Minibinder variants against a Bradyrhizobium CopC domain-containing protein

The target was a CopC domain-containing protein from Bradyrhizobium.

Target sequence: MKRFVFVLMAALIGTPSAVLPHAHLMRSTPQDGSRFSAPIEAIVLSFTEALEPLLINVTLFRDDKAVSGLSQPLLADNGRTVTISLPHLSAGLYTVSWNVVSIDGHRTEGKFKFVYWGP

Starting binder sequence: QSSSRRRRAYAQFERDDTLYTVAFLTTRDGKYRLYIKIQEKNSGKNTLEIGPALYDREKLLEEGVEKLKEELGTDNVSIRLNPDNTLTVTVQ

Folding the sequences together gives this model.
């Protein structure tokens, strides 16, 4: 009869330090990789954490050129959702670059792309 | 609030067509962080520059000064965290 040996797993996986998760992008409108023919009026970004209002950075590129005329960020959903109104867009390939700081002080960033075909 | 575990101090200034926001934060882990947000008004370009997270407040402010000198192309920059928890940023 084999003895049961309780191996103490030295990898007792405690949650690595009870550090609050950084703000991660949960969803976006437009979605990454999406294509539209209808006009796009706003970028909407939803995060896992509330954000520092003064440290929200969102830049829209058409090809490699920044698009001017974006509104200031508008926060909702207890500071987790950012809405930025867009100017009239020409057809093209767009990249959204975002860079934010959670209320816990941690910075995160990301990019996504969409294609606007125009009317 | 009786607990002041997190401190936030902001200073904003404008130079040419660019708005700068300097933010001093104490994060939950007790470190200091300094962020510099740079908004170019005419191009629509925005960036957020970061320094390291440090326990040494004076060193963090020194690194923030060096970053602003680089961004502004001038050596006449200072950052001071005042006793009342406000930031003073001087650029000449």
């Amino acid at each position: 009869m084999k003895r049961f040996v309780f191996v103490l797993m030295a990898a007792l996986i405690g949650t690595p330090s009870a550090v609050l998760p950084h703000a991660h992008l949960m969803r976006s409108t437009p979605q990454d990789g999406s294509r539209f023919s209808a006009p796009i009026e706003a970028i909407v970004l939803s995060f896992t954490e509330a954000l520092e209002p003064l440290l929200i950075n969102v830049t829209l590129f058409r090809d490699d050129k920044a698009v001017s005329g974006l509104s200031q960020p508008l926060l909702a959903d207890n500071g987790r959702t950012v809405t930025i109104s867009l100017p009239h867009l020409s057809a093209g390939l767009y990249t959204v670059s975002w860079n934010v700081v959670s209320i816990d002080g941690h910075r995160t960033e990301g990019k996504f792309k969409f294609v606007y075909w125009g009317p | 609030q009786s607990s002041s575990r997190r401190r936030r101090a902001y200073a904003q200034f404008e130079r040419d067509d660019t708005l700068y926001t300097v933010a001093f934060l104490t994060t939950r882990d007790g470190k200091y962080r300094l962020y510099i947000k740079i908004q170019e008004k005419n191009s629509g370009k925005n960036t957020l520059e970061i320094g390291p997270a440090l326990y040494d407040r004076e060193k963090l402010l020194e690194e923030g000064v060096e970053k602003l000198k680089e961004e502004l192309g001038t050596d006449n920059v200072s950052i001071r965290l005042n006793p009342d928890n406000t930031l003073t940023v001087t650029v000449q």

All structures and binding outcomes described here were predicted by computation, and none was measured in an experiment.

The first variant, Arg7Leu + Lys45Asn + Ile50Met, was superior to the starting design by the score and became the parent sequence. Binder position 7, in a loop, had no lasting target contact before or after. On strand 4, Asn45 grazed target Thr59 and Ala66 as the lysine had, and also Phe61, while Met50 took over the isoleucine's packing against target Arg107. New hydrogen bonds ran from the backbone of binder Arg28 to that of target Asp104, and from the backbones of binder Asn46 and Thr47 to target Asn57. These may have helped, but no single substitution could be credited.

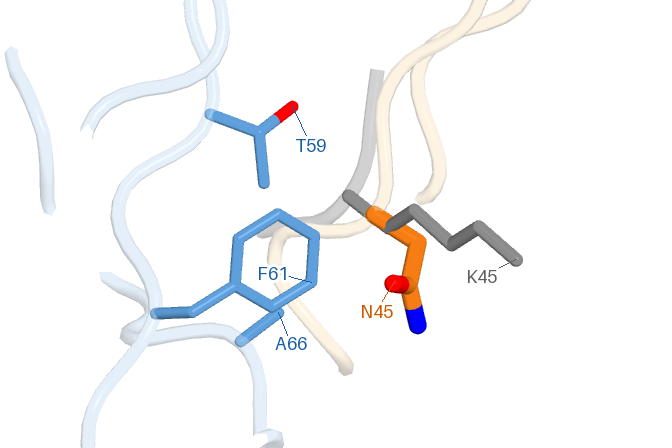
Lys45Asn beside target Thr59, Phe61 and Ala66, with the old side chain in gray, the new one in orange and target residues in blue. These views use one predicted model apiece and draw its polar contacts as dashes; the discussion ignores those that don't recur across predictions.

Arg6Tyr + Arg33Tyr + Met50Gln scored as inferior to the parent sequence. Binder Arg6 had hydrogen bonded from its loop to the backbone of target Ile103 and Asp104, whereas tyrosine found no stable contact. Position 33 stayed marginal, and Gln50 lay against target Arg107 and hydrogen bonded to it. The binder shifted, and its Asn46 lost bonds to target Asn57 and Val58. Removing an arginine well suited to backbone carbonyls may have contributed.

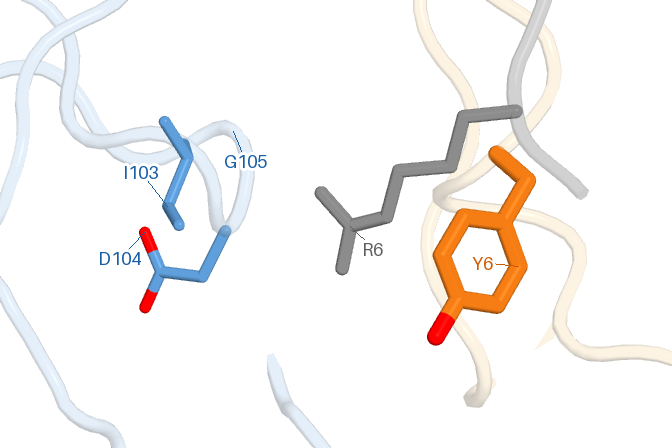
Arg6Tyr with target Ile103, Asp104 and Gly105.

Tyr35His, on strand 3, was also inferior. The tyrosine had rested against target Leu55, Val101 and Arg107 and hydrogen bonded to the backbone of Gly105. Histidine kept only the Leu55 and Val101 contacts, and binder Lys37, Asn46 and Thr47 each lost a hydrogen bond. The smaller ring probably could not cover the hydrophobic patch and reach the backbone beyond it as well.

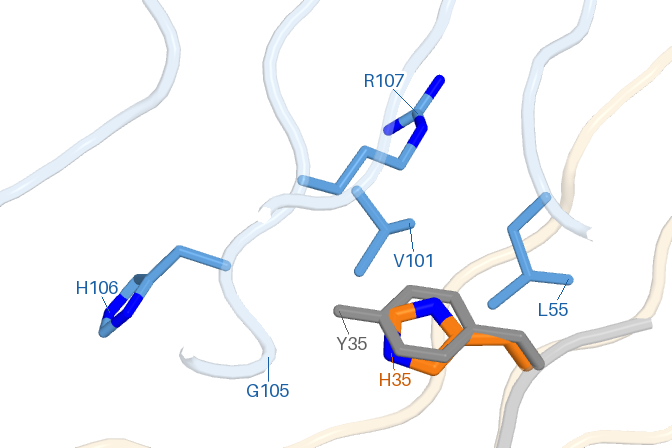
Tyr35His among target Leu55, Val101, Gly105 and Arg107.

The score placed Thr21Trp + Leu25Val + Asn42Leu below the parent sequence. Binder positions 21 and 42 only skimmed target Leu54 and Ser68, respectively, before and after. On strand 2, Leu25 had lightly touched target Glu52, Leu55 and Val101, and the shorter valine reached only Leu55. Binder Lys37 lost its packing against target Leu55, while binder Arg28 gained contact with target Leu20. These small changes did not clearly explain the result.

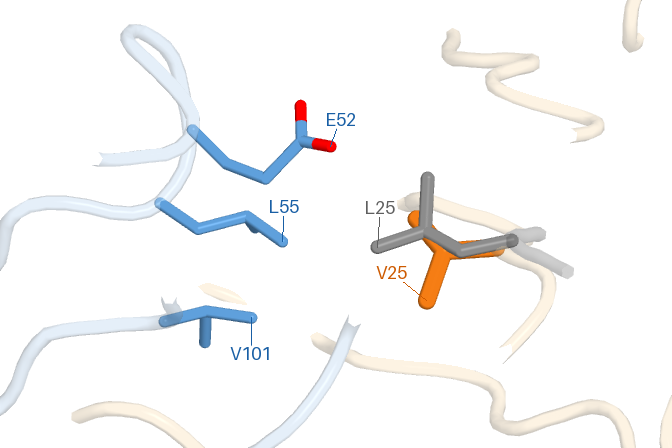
Leu25Val with target Glu52, Leu55 and Val101.

Ala23Ser + Asn46His + Leu48Gly proved far inferior, and the binder could not be placed reliably on the target. In the parent sequence, Ala23 sat against target Leu55, Asn46 hydrogen bonded along target Asn57 to Thr59, and Leu48 lay against target Asn57, Asn99 and Arg107. Glycine removes that side chain and tends to weaken strands, and serine would put a hydroxyl beside a leucine. Either could have mattered, but neither was tried alone.

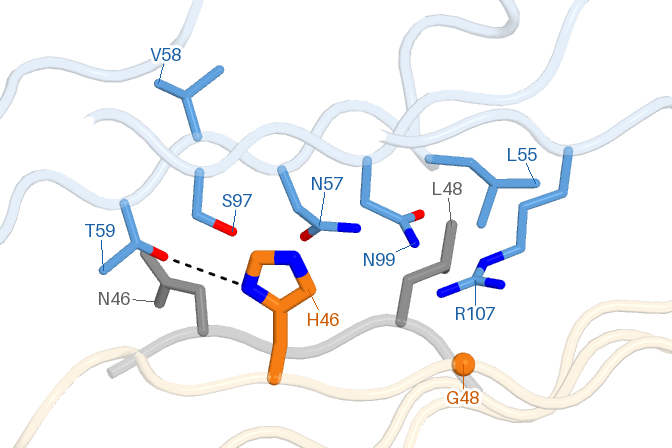
Asn46His and Leu48Gly with target Asn57, Val58, Thr59, Asn99 and Arg107.

Tyr35Leu + Lys37Leu + Asn45Pro was likewise far inferior by the score. Binder Leu35 touched target Val101 and Gly105 but lacked the tyrosine's hydrogen bond and its Leu55 and Arg107 contacts. Leu37 gave up the lysine's bonds to the backbone of target Leu54 and Ile56. The binder moved, bringing Pro45 against target Asn57 and Asn99. The missing tyrosine and a proline within strand 4, where it can disrupt backbone pairing, were both plausible causes.

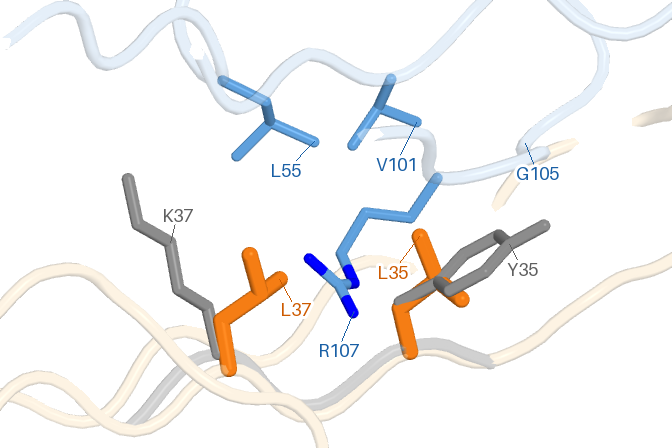
Tyr35Leu and Lys37Leu with target Leu55, Val101, Gly105 and Arg107, the old binder laid onto the new pose.

Asn46His alone was inferior to the parent sequence. Histidine retained the hydrogen bonds to target Asn57, Val58 and Thr59, so the local contacts offered no explanation, although binder Lys37 lost its bond to target Leu54. The decline was smaller than when Ala23Ser + Leu48Gly accompanied it, suggesting that one or both of those had added harm.

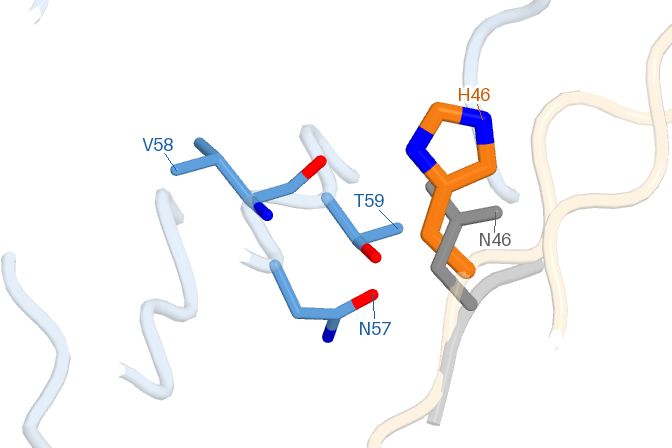
Asn46His alongside target Asn57, Val58 and Thr59.

Arg8Lys + Tyr10Glu + Leu48Asn came out far inferior, with no dependable model of the complex. On strand 1, Arg8 had formed a salt bridge with target Glu52, and Tyr10 had hydrogen bonded to Glu52 while covering target Leu54 and Leu55. Glutamate at position 10 would remove that aromatic cover and could repel Glu52. This was also a second large decline involving binder Leu48, though its share could not be separated.

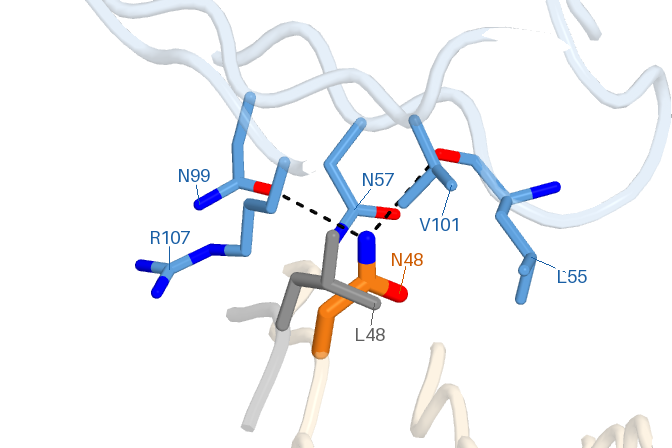
Leu48Asn with target Leu55, Asn57, Asn99, Val101 and Arg107.

Arg6Ala + Tyr35Ala + Met50Lys was far inferior too, and again left the binding position uncertain. The alanines removed the side chains that had bonded to the backbone of target Ile103 to Gly105, along with the ring covering Leu55 and Val101. Lys50 introduced a positive charge where methionine had met target Arg107. Lost contacts and charge repulsion may have acted together.

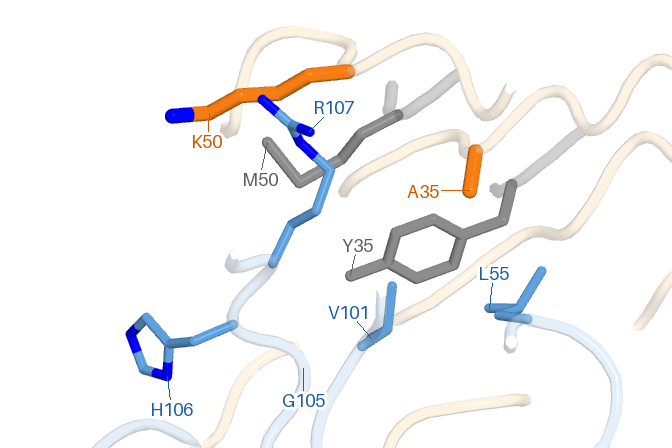
Tyr35Ala and Met50Lys with target Leu55, Val101, Gly105 and Arg107.

Asn42Asp scored about level with the parent sequence and was not kept. Both side chains only brushed target Ser68 from a binder loop, which probably left the added charge with little influence. Elsewhere, binder Arg28 gained contact with target Leu20, and binder Lys37 lost its bond to target Leu54.

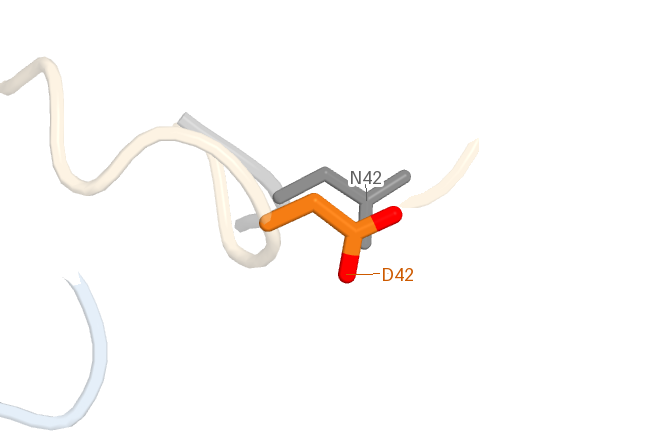
Asn42Asp, with no target residue close enough to be drawn.

Asn45Leu was superior by the score and was carried into the parent sequence. Asparagine had made only glancing contact with target Thr59, Phe61 and Ala66, whereas leucine settled against Phe61. A nonpolar side chain suits an aromatic ring, and this packing apparently outweighed the loss of the backbone hydrogen bond from binder Asn46 to target Asn57.

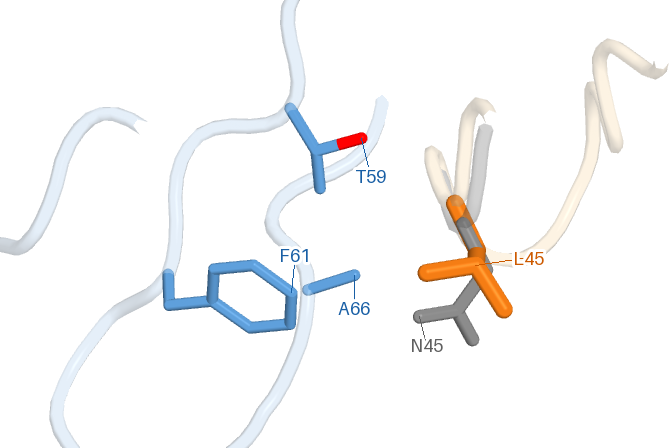
Asn45Leu with target Thr59, Phe61 and Ala66.

Ser2Asp left the score essentially unchanged, and the parent sequence stood. Neither residue held a contact with the target from this loop near the binder's N terminus, consistent with a position outside the interface.

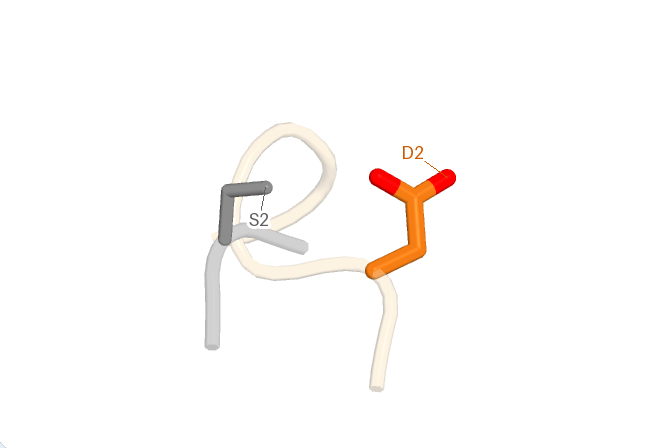
Ser2Asp, with the old binder laid onto the new pose and no target residue near enough to draw.

Leu25Tyr was comparable to the parent sequence and was not adopted. Leucine by now packed against target Glu52, and tyrosine added Leu55. The binder shifted and its Gln39 gained a hydrogen bond to target Gln72, but binder Tyr10 and Arg28 lost their bonds to target Glu52 and Asp104, and binder Thr27 left target Gly105. The gains and losses may have cancelled.

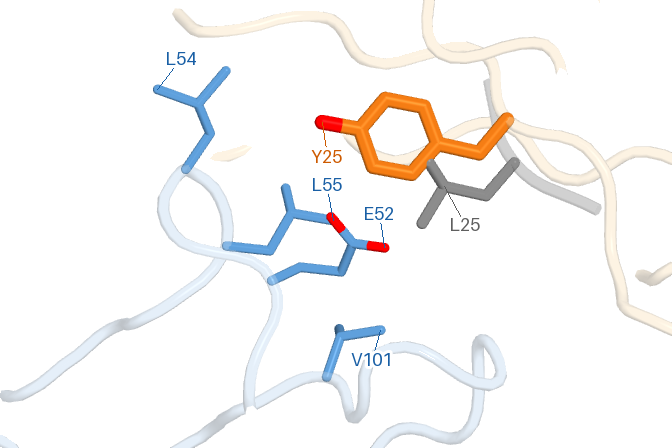
Leu25Tyr with target Glu52, Leu54, Leu55 and Val101.

With Met50Trp, the design was far inferior. Methionine had lain against target Arg107, but tryptophan kept no consistent target contact. The binder moved, and despite some new contacts its Tyr35 lost both the bond to target Gly105 and the packing against Arg107. The rigid indole was probably too bulky for a site that had accommodated isoleucine and methionine.

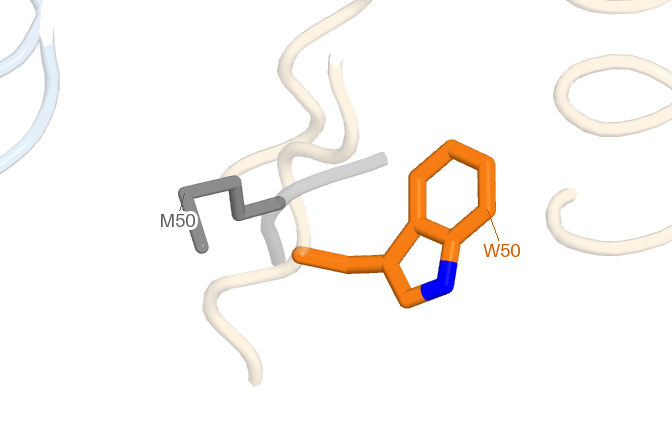
Met50Trp, with the old binder laid onto the new pose and no target residue within drawing range.

Gly44Phe, on strand 4, gave an inferior score. Glycine had sat loosely beside target Thr59, Ala66, Val67 and Ser68. Phenylalanine pressed against Ser68, while binder Lys37 and Asn46 lost bonds to the backbone of target Leu54 and Val58, respectively. A small polar residue offers a phenyl ring little, and the bulk may have hindered the strand's close approach.

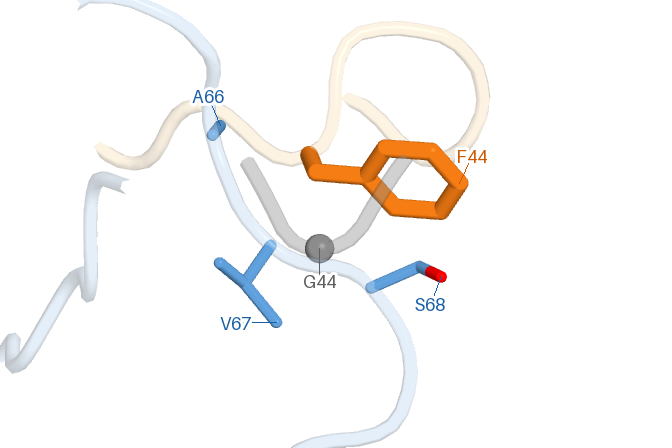
Gly44Phe with target Ala66, Val67 and Ser68.

Arg6Asn + Thr26Pro + Arg28Glu was inferior to the parent sequence. Asn6 lost the arginine's bond to the backbone of target Ile103, and Pro26, on strand 2, only grazed target Gly105. Arg28 had packed against target Asp104 and paired with its backbone, whereas Glu28 merely brushed target His106 in a shifted complex. Replacing two arginines near Asp104, one with a like-charged acid, plausibly loosened this region, and the proline may also have distorted its strand.

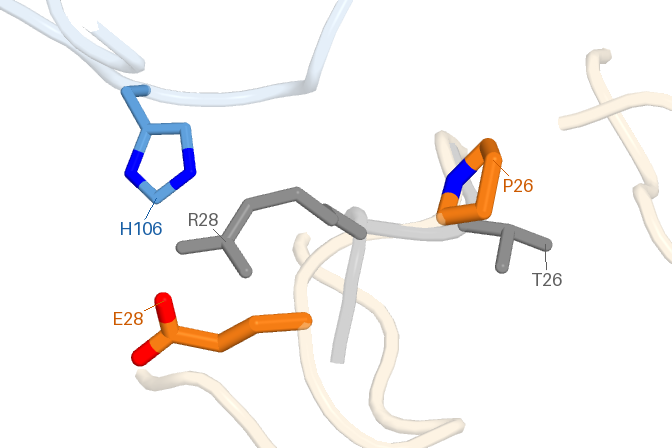
Arg28Glu and Thr26Pro with target His106, the old binder laid onto the new pose.

Lys37Ser, on strand 3, was superior and became the parent sequence. Lysine had bonded to the backbone of target Leu54 and Ile56 and leaned on Leu55. Serine instead hydrogen bonded to target Asn57, and binder Asn46 gained packing against target Asn57 and Val58. A small polar residue may have let the neighboring strand settle closer, more than making up for the lysine's contacts.

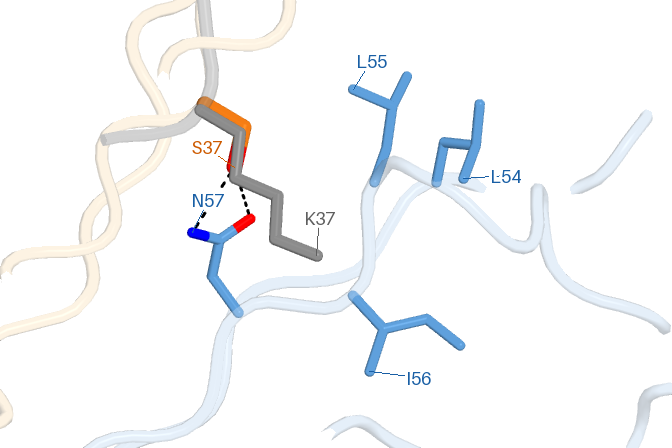
Lys37Ser with target Leu54, Leu55, Ile56 and Asn57.

The best design overall was this last variant, carrying Arg7Leu + Lys37Ser + Lys45Leu + Ile50Met relative to the start. It was far superior to the starting design by the score, and its interface was predicted with confidence.

Final binder sequence: QSSSRRLRAYAQFERDDTLYTVAFLTTRDGKYRLYISIQEKNSGLNTLEMGPALYDREKLLEEGVEKLKEELGTDNVSIRLNPDNTLTVTVQ

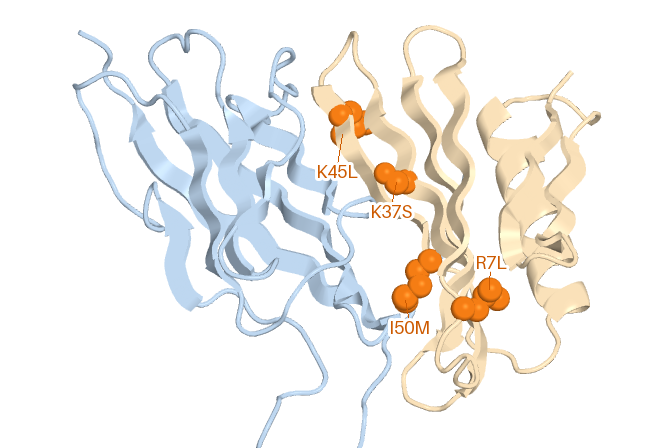
The final complex, with the target in pale blue, the binder in pale orange and side chains that differ from the start as orange spheres.

The predictions favored a binder that covered the target's Leu54, Leu55 and Val101 while hydrogen bonding around them. Binder Tyr35 had the most direct support, with its ring on that patch and a bond to the backbone of target Gly105. Binder Tyr10 and Ala23 completed the cover, Arg8 paired with target Glu52, Arg6 and Arg28 held the target's Ile103 and Asp104 loop, and Leu48 lay against target Asn57, Asn99 and Arg107, although these six were changed only in combinations. Single substitutions favored a small polar serine at binder position 37 facing target Asn57, a hydrophobic leucine at 45 facing target Phe61, asparagine over histidine at 46, and flexible methionine over tryptophan at 50 beside target Arg107.

The predictions disfavored shrinking binder Tyr35 and placing bulky aromatic residues at 44 or 50. Less certainly, since the evidence came from combined substitutions, they disfavored prolines in the strands, loss of Leu48, acidic residues facing target Glu52 or Asp104, and lysine facing target Arg107. Aspartate at the peripheral binder positions 2 and 42 made little predicted difference.